# Designing a nanobody against MsrB

The target is peptide methionine sulfoxide reductase MsrB from Gammaproteobacteria.

Target sequence: MSHPDTDSDYDLTPLSEARKQELAASLSEEERRILLNQGTEPPFCGGLLDNKEDGIYHCKLCDLPLFRSTSKFESGTGWPSFYQPFHASHIREIRDTSHGMVRTEIRCARCDGHLGHVFPDGPAPTGLRYCLNSASLTFKA

Starting nanobody, numbered sequentially along the chain: EVQLVESGGGLVQAGESLRLSCAASGSISKITSMGWYRQPPGKQREGVAAILSSGETVYAESVKGRFAISKANAKNTVYLQMNSLRPEDTAVYYCKVARSGTSYWGQGTQVTVSS

Predicted structure:
Amino acid sequence: MSHPDTDSDYDLTPLSEARKQELAASLSEEERRILLNQGTEPPFCGGLLDNKEDGIYHCKLCDLPLFRSTSKFESGTGWPSFYQPFHASHIREIRDTSHGMVRTEIRCARCDGHLGHVFPDGPAPTGLRYCLNSASLTFKA
Amino acid sequence: EVQLVESGGGLVQAGESLRLSCAASGSISKITSMGWYRQPPGKQREGVAAILSSGETVYAESVKGRFAISKANAKNTVYLQMNSLRPEDTAVYYCKVARSGTSYWGQGTQVTVSS
């Protein structure tokens, strides 16, 4: 019998490409560049970088919850940083070993939108730093 | 505890260069990033440049191509080379170290760029 506390309470059925494009129609060109084409927003300028409100960060494309404010921390990197996701199953990780650097891309598990990367230089309790583009997120207090 | 010692500020003319330095000491393991922020007169502090633990460098768009950050790892010292300075670069510049989720700040050094 599987352990029930490892399952998400959310529908994680992957979106069709047609549905992704339909949702993307409301995004800005910069948001589409980041979410759909693996872009990175400039450092230090993202709208959620300095957000300190309590709440939940959702995928901007499909509205899946991705991170809680209680996991947000100051990293000094110029991008919003979290030490763990809202739920592990809501994030898809893709290993990138190009050019002698090991990076792990993170994407929304439901819509496959690009979020950023995860690094092993974060604080306790996880030791991880999930580095996010503000443009990939909607904050809900 | 992390101690930060900054130097290199001053008064220069537009178009000139300055080099800032920041030496970190104390409990310096597990540093996530080292970098520079600035506070222009009457404005909030803003990020300028950082070196991440991976060695990657990042820059605010307003300084990209003009400023260069570097690190002397053996000395735990970061440098900010500021070229082609403009009056809008006038600010107090602060060294920042992020370690284990905590930020540590230097005392600040004044950079004034006259036209």

All structures and binding outcomes here are computed predictions, not laboratory measurements.

## 1. G101H

Q: If we introduce G101H, should we expect the binder to improve?

A: No, expect a decline. The binder's Gly101, in CDR3, only grazes the target's Phe73, Glu74 and Pro123. Histidine packs against the target's Tyr83 and Pro123 and hydrogen bonds to its Ala124 backbone. These added contacts do not explain the decline, though the loop may need glycine's flexibility.

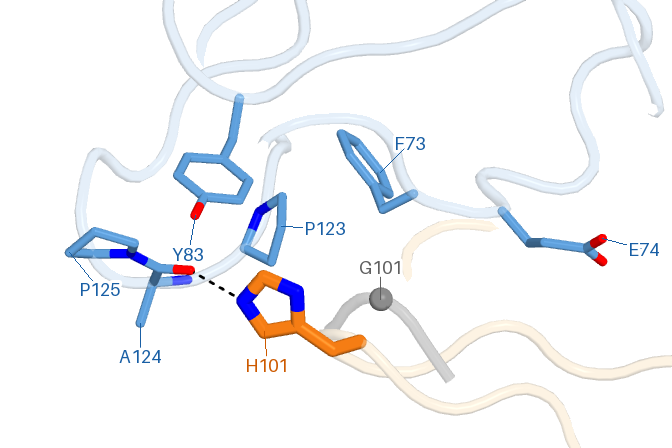
G101H near the target's Tyr83, Pro123 and Ala124, with the old side chain gray, the new one orange and target residues blue. Dashes in these pictures mark polar contacts in a single prediction; the text goes by what most predictions agree on, which may be fewer bonds.

## 2. K96G

Q: How does K96G affect binding?

A: It is predicted to impair binding severely. The binder's Lys96, in CDR3, forms a salt bridge with the target's Glu74. Glycine removes the charged side chain, and the candidate has no reliable bound pose, suggesting that this charge pair anchors the interface.

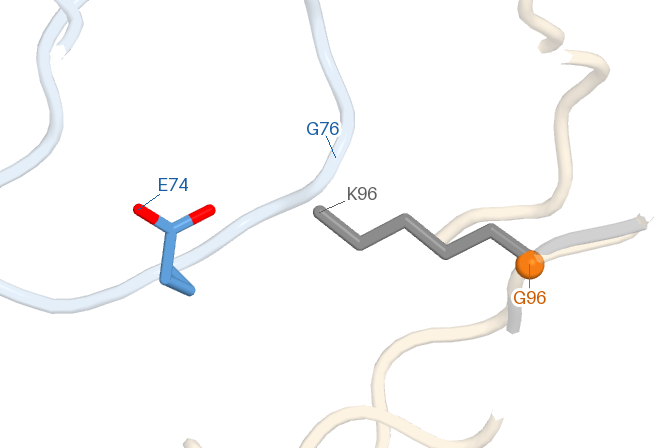
K96G laid onto the earlier design's pose, with the target's Glu74 and Gly76.

## 3. S33R and A50L

Q: Could S33R with A50L boost binding to the target?

A: No, the pair is predicted to reduce it sharply. The binder's Ser33, in CDR1, hydrogen bonds to the backbone of the target's Ser75 and Gly76 and rests against Gly76. The binder's Ala50, in CDR2, brushes the target's Phe44 and Gly76. With both enlarged, no convincing complex emerges. Crowding is plausible, but either substitution could be responsible.

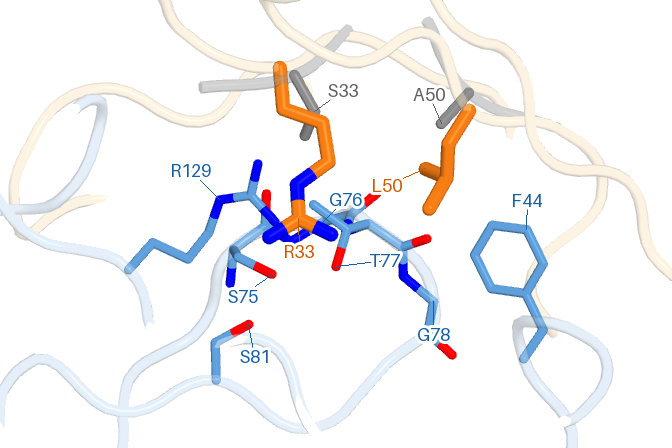
S33R and A50L laid onto the earlier design's pose, near the target's Phe44, Ser75 and Gly76.

## 4. S53N and G101I

Q: Do S53N and G101I bring stronger predicted binding than the best design so far?

A: No, predicted binding weakens greatly. The binder's Ser53, in CDR2, hydrogen bonds to and packs against the target's Asp121, whereas asparagine finds no stable partner. The binder's Thr32 also loses its hold on the target's Ser75 and Asp121 backbone. The binder's Ile101 gains packing with the target's Phe73 and Pro123. The lost contacts probably outweigh this, although the substitutions' effects cannot be separated.

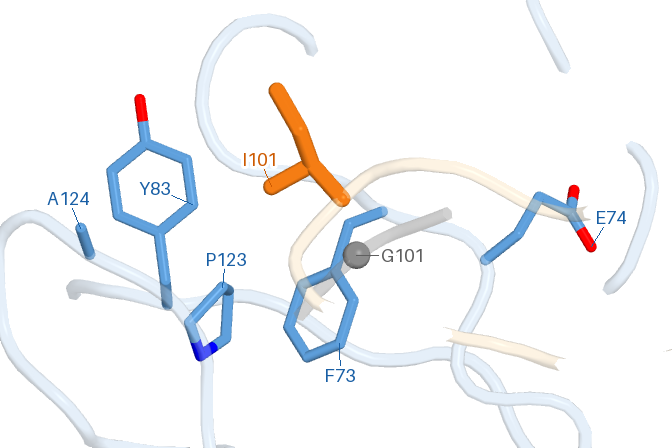
G101I near the target's Phe73 and Pro123.

## 5. L52G

Q: Would you keep the L52G candidate or drop it?

A: Drop it; modelled binding suffers badly. The binder's Leu52, in CDR2, lies against the target's Thr77. Glycine leaves no side chain to cover that surface and may loosen the loop, either of which could explain why the pose becomes uncertain.

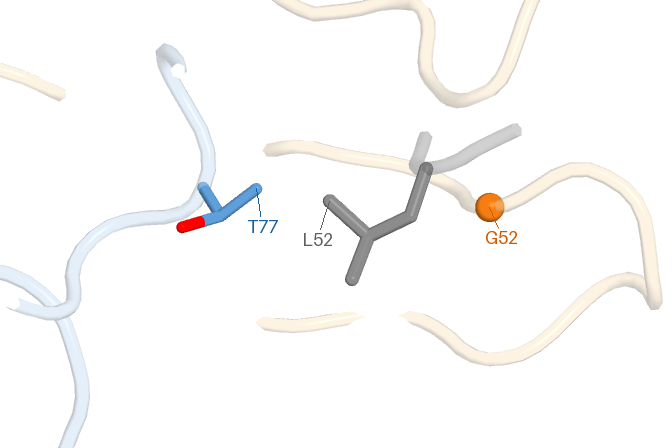
L52G beside the target's Thr77.

## 6. T32S

Q: What does T32S do to binding?

A: It weakens predicted binding considerably. The binder's Thr32, in CDR1, packs against the target's Ser75 and hydrogen bonds to its Asp121 backbone. Serine bonds to the Ser75 backbone instead. The binder's Lys96 gains packing with the target's Glu74, but its Ser53 loses the hydrogen bond to Asp121. Threonine's methyl group may hold the hydroxyl in a position that supports this network.

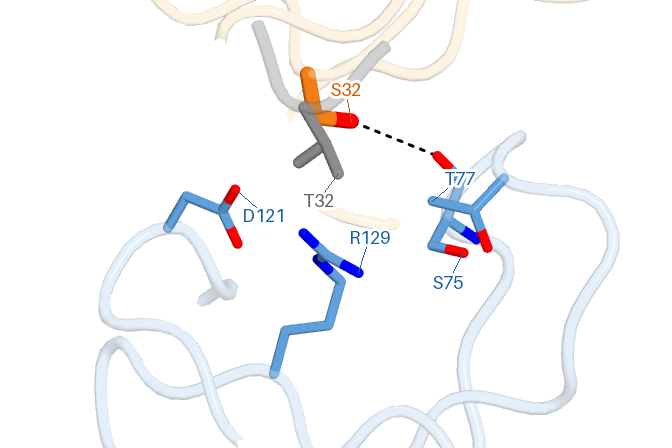
T32S with the target's Ser75 and Asp121.

## 7. S53A

Q: If we introduce S53A, should we expect an improvement?

A: No, expect a decline. Alanine lacks the hydroxyl that the binder's Ser53 offers the target's Asp121, and it makes no lasting contact. The binder's Thr32 also loses its bond to the Asp121 backbone, so these two binder residues appear to support each other.

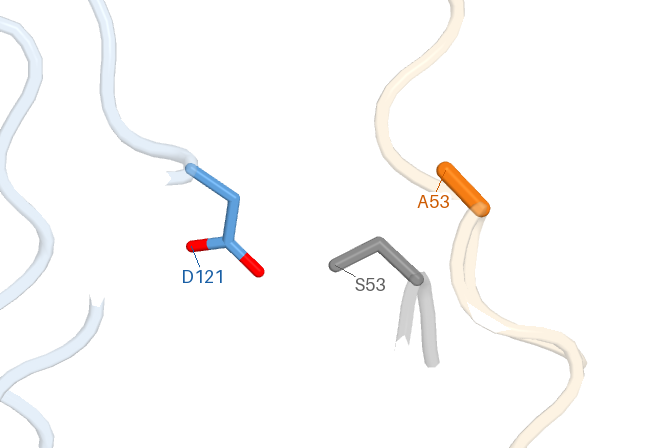
S53A beside the target's Asp121.

## 8. L52I and Y59A

Q: How do L52I and Y59A together affect binding?

A: They are predicted to enhance it, and this candidate becomes the best design so far. Both lie in the binder's CDR2. Ile52 packs against the target's Thr77 as leucine does, and Ala59, like tyrosine, only skims the target's Pro43 and Phe44. Such similar contacts do not explain the gain, and neither substitution can be credited alone.

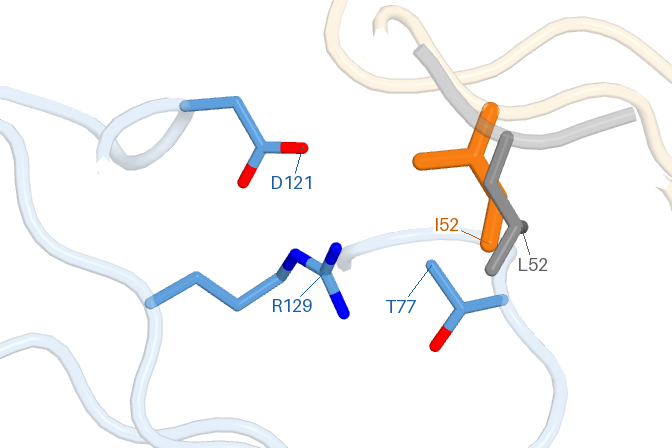
L52I near the target's Thr77, Asp121 and Arg129.

## 9. E56F

Q: Could E56F boost binding?

A: No, it is predicted to reduce binding. Neither glutamate nor phenylalanine at this position in the binder's CDR2 holds a consistent contact with the target, so contacts offer no explanation. Replacing a charge with an unburied aromatic ring may simply be unfavorable.

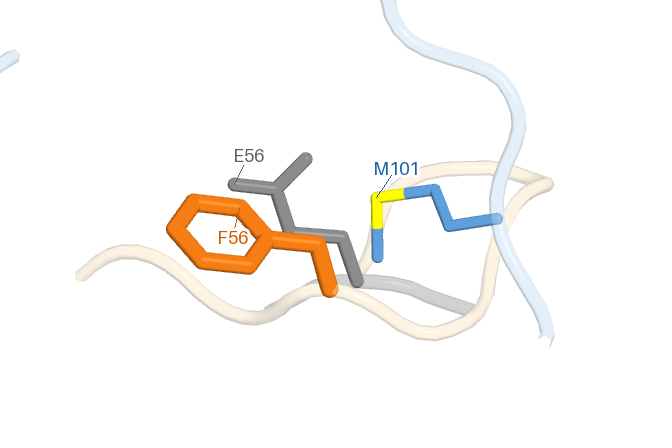
E56F near the target's Met101.

## 10. I52D and S53R

Q: Do I52D and S53R bring stronger predicted binding than the best design so far?

A: No, computed binding falls steeply, and no dependable pose remains. Aspartate puts a charge where the binder's Ile52 covers the target's Thr77. Arginine could in principle pair with the target's Asp121, but it may be too long for the space the binder's Ser53 occupies. Either change could be the cause.

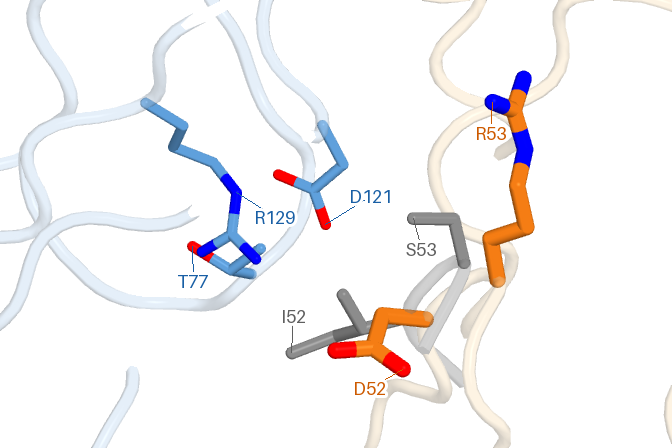
I52D and S53R near the target's Thr77, Asp121 and Arg129.

## 11. A59V and G101Y

Q: Would you keep the candidate with A59V and G101Y or drop it?

A: Drop it; predicted binding suffers. The binder's Val59 grazes the target's Pro43 but no longer Phe44. The binder's Tyr101 packs against the target's Phe73, Tyr83 and Pro123 and hydrogen bonds to the Ala124 backbone. As with histidine at this position, added contacts bring no benefit, though here valine may share the responsibility.

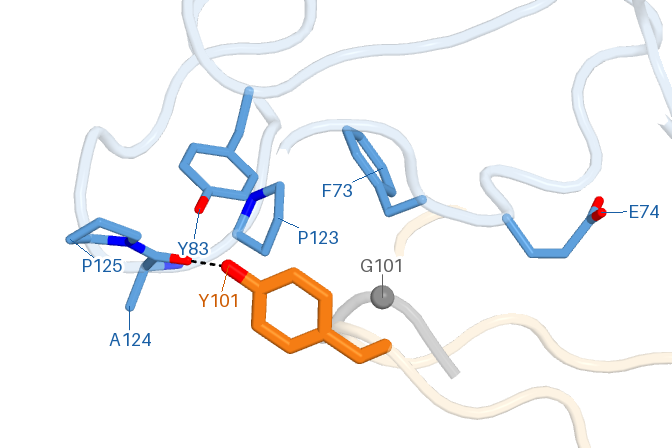
G101Y near the target's Phe73, Tyr83, Pro123 and Ala124.

## 12. S54N

Q: What does S54N do to binding?

A: It strengthens predicted binding, giving a new best design so far. The binder's Ser54, in CDR2, has no persistent target contact, while asparagine just reaches the target's Phe119. So light a touch hardly explains the gain; asparagine might also favor a useful turn in the loop.

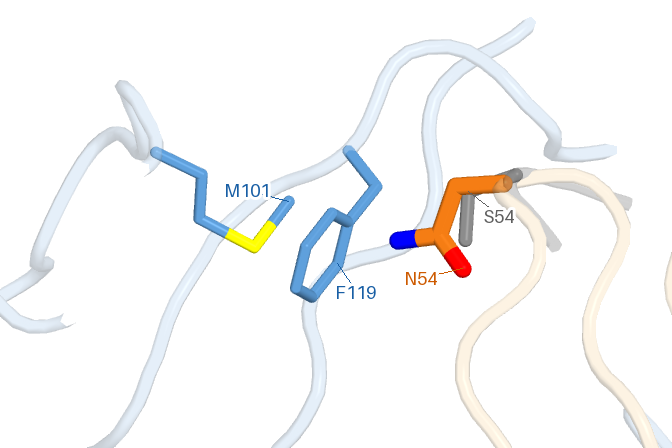
S54N near the target's Met101 and Phe119.

## 13. I52Q

Q: If we introduce I52Q, should we expect the binder to improve?

A: No, expect no meaningful change, so Ile52 stays. Glutamine preserves the packing against the target's Thr77 and adds a hydrogen bond to its Arg129. The binder's Ser53 and Glu56 gain packing with the target's Asp121 and Met101, respectively, while the binder's Ser33 stops packing against the target's Gly76. Covering Thr77 seems to matter more than being strictly hydrophobic.

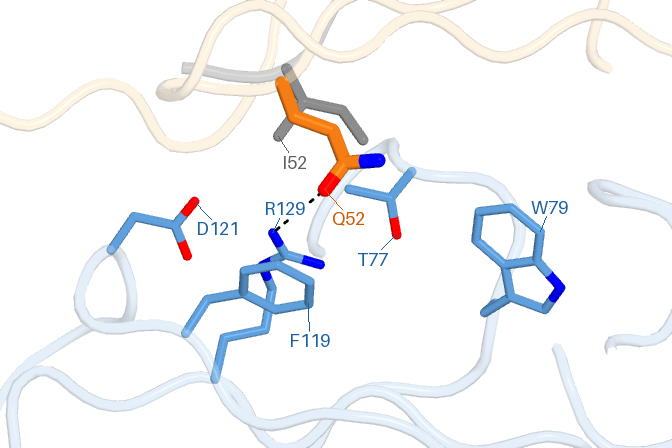
I52Q with the target's Thr77, Asp121 and Arg129.

## 14. A50H

Q: How does A50H affect binding?

A: It is predicted to impair binding severely. The binder's Ala50 only lightly touches the target's Phe44 and Gly76, yet histidine leaves the complex without a trustworthy pose. Together with the earlier candidate containing Leu50, this suggests there is little room here.

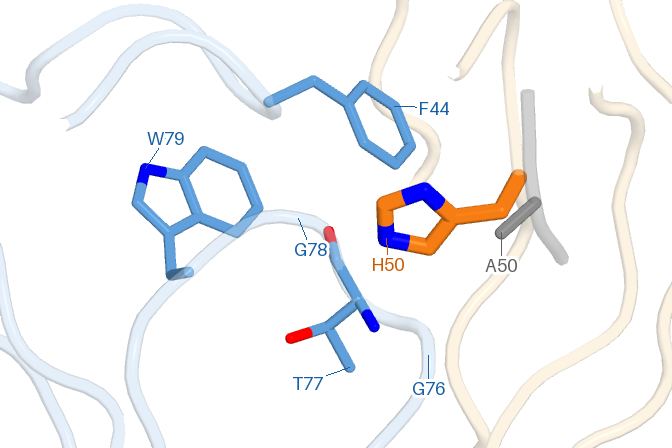
A50H near the target's Phe44, Gly76 and Trp79.

## 15. S53L

Q: Could S53L boost binding?

A: No, it is predicted to reduce binding drastically. Leucine cannot replace the hydrogen bond from the binder's Ser53 to the target's Asp121, and no credible pose is found. Nonpolar bulk beside a carboxylate probably adds to the cost of losing the hydroxyl.

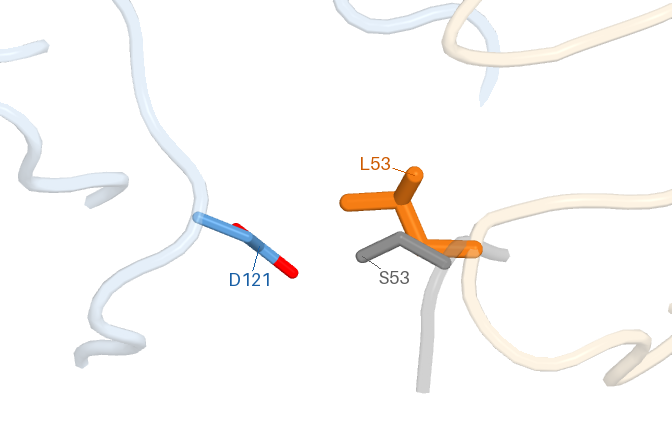
S53L beside the target's Asp121.

## 16. S100E

Q: Does S100E bring stronger predicted binding than the best design so far?

A: Yes, stronger binding is predicted, and the substitution is carried forward. The binder's Ser100, in CDR3, merely brushes the target's Pro123. The longer glutamate reaches the target's Ala124 and hydrogen bonds to its backbone, plausibly securing this edge of the interface.

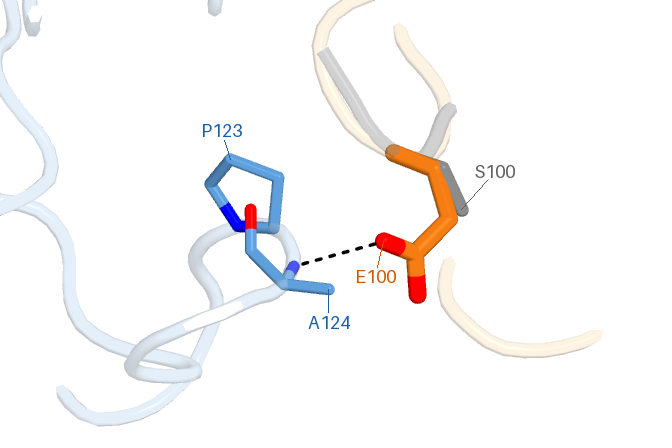
S100E with the target's Pro123 and Ala124.

## 17. S53T and E100S

Q: Would you keep the candidate with S53T and E100S or drop it?

A: Drop it; modelled binding suffers greatly. The binder's Thr53 packs against the target's Asp121 but, despite its hydroxyl, loses the hydrogen bond. Restoring Ser100 trades the bond to the target's Ala124 backbone for a glancing contact with Pro123. Both losses probably contribute.

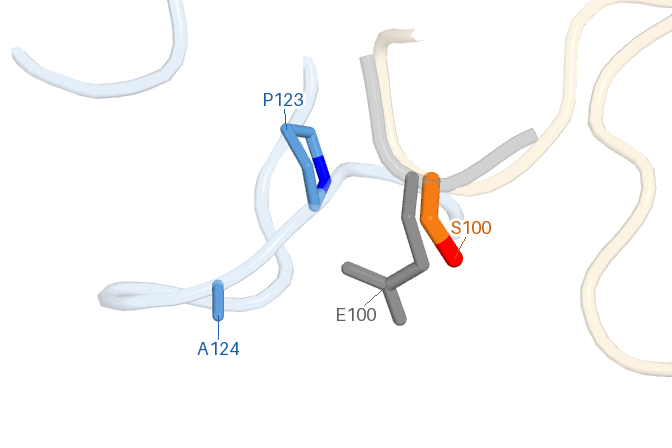
E100S with the target's Pro123 and Ala124.

## 18. E100M

Q: What does E100M do to binding?

A: It weakens predicted binding, so the binder keeps Glu100. Methionine has similar reach but only grazes the target's Pro123 and makes no bond to Ala124. Glutamate's advantage therefore seems to come from its carboxylate rather than from length alone.

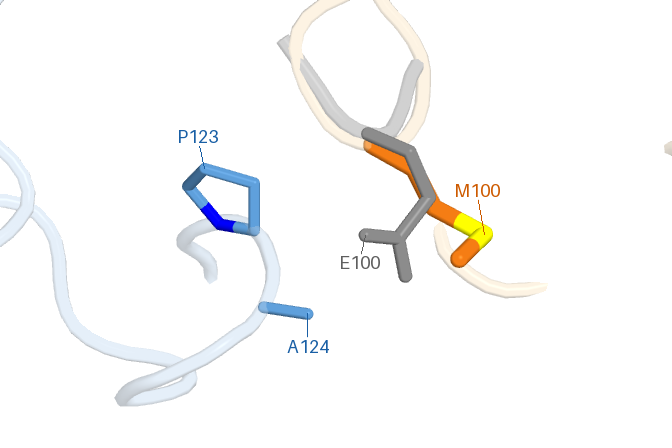
E100M with the target's Pro123 and Ala124.

## The final design

The best design overall carries L52I, S54N, Y59A and S100E. It is predicted to bind far better than the starting nanobody, and its interface is modelled with confidence.

Final sequence: EVQLVESGGGLVQAGESLRLSCAASGSISKITSMGWYRQPPGKQREGVAAIISNGETVAAESVKGRFAISKANAKNTVYLQMNSLRPEDTAVYYCKVAREGTSYWGQGTQVTVSS

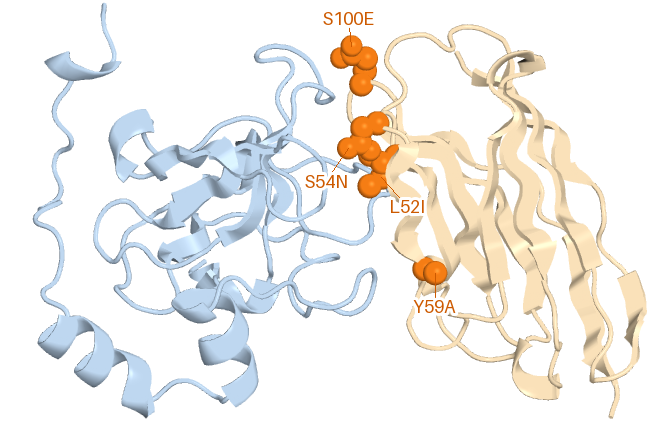
The final complex, with the target pale blue, the binder pale orange and side chains that differ from the start as orange spheres.

## What this target wants from a binder

The predictions favor a precise polar network around the target's Glu74, Ser75, Gly76 and Asp121. On the binder, that means Lys96 for the salt bridge to Glu74, Thr32 and Ser33 for backbone hydrogen bonds, and Ser53 for the bond to Asp121. Even the conservative T32S is costly, and every candidate replacing Ser53 fares worse.

Binder position 52 needs a side chain that covers the target's Thr77, such as isoleucine, leucine or glutamine. Glu100 is favored for reaching the target's Ala124 backbone. Asn54 is also favored, as is Ala59 paired with Ile52, for less clear reasons.

The binder's Tyr37, Val58 and Glu61 pack against the target's patch of Pro42, Pro43, Phe44 and Trp79, and the binder's Ala98 rests on the target's Ser75, though none of these four binder positions is varied here. The binder's Glu56 packs against the target's Met101 in the final model.

The predictions argue against bulk at binder positions 50 and 101, glycine at 52 or 96, and phenylalanine at 56. Extra contacts alone do not ensure better predicted binding, so preserve the polar network before building outward.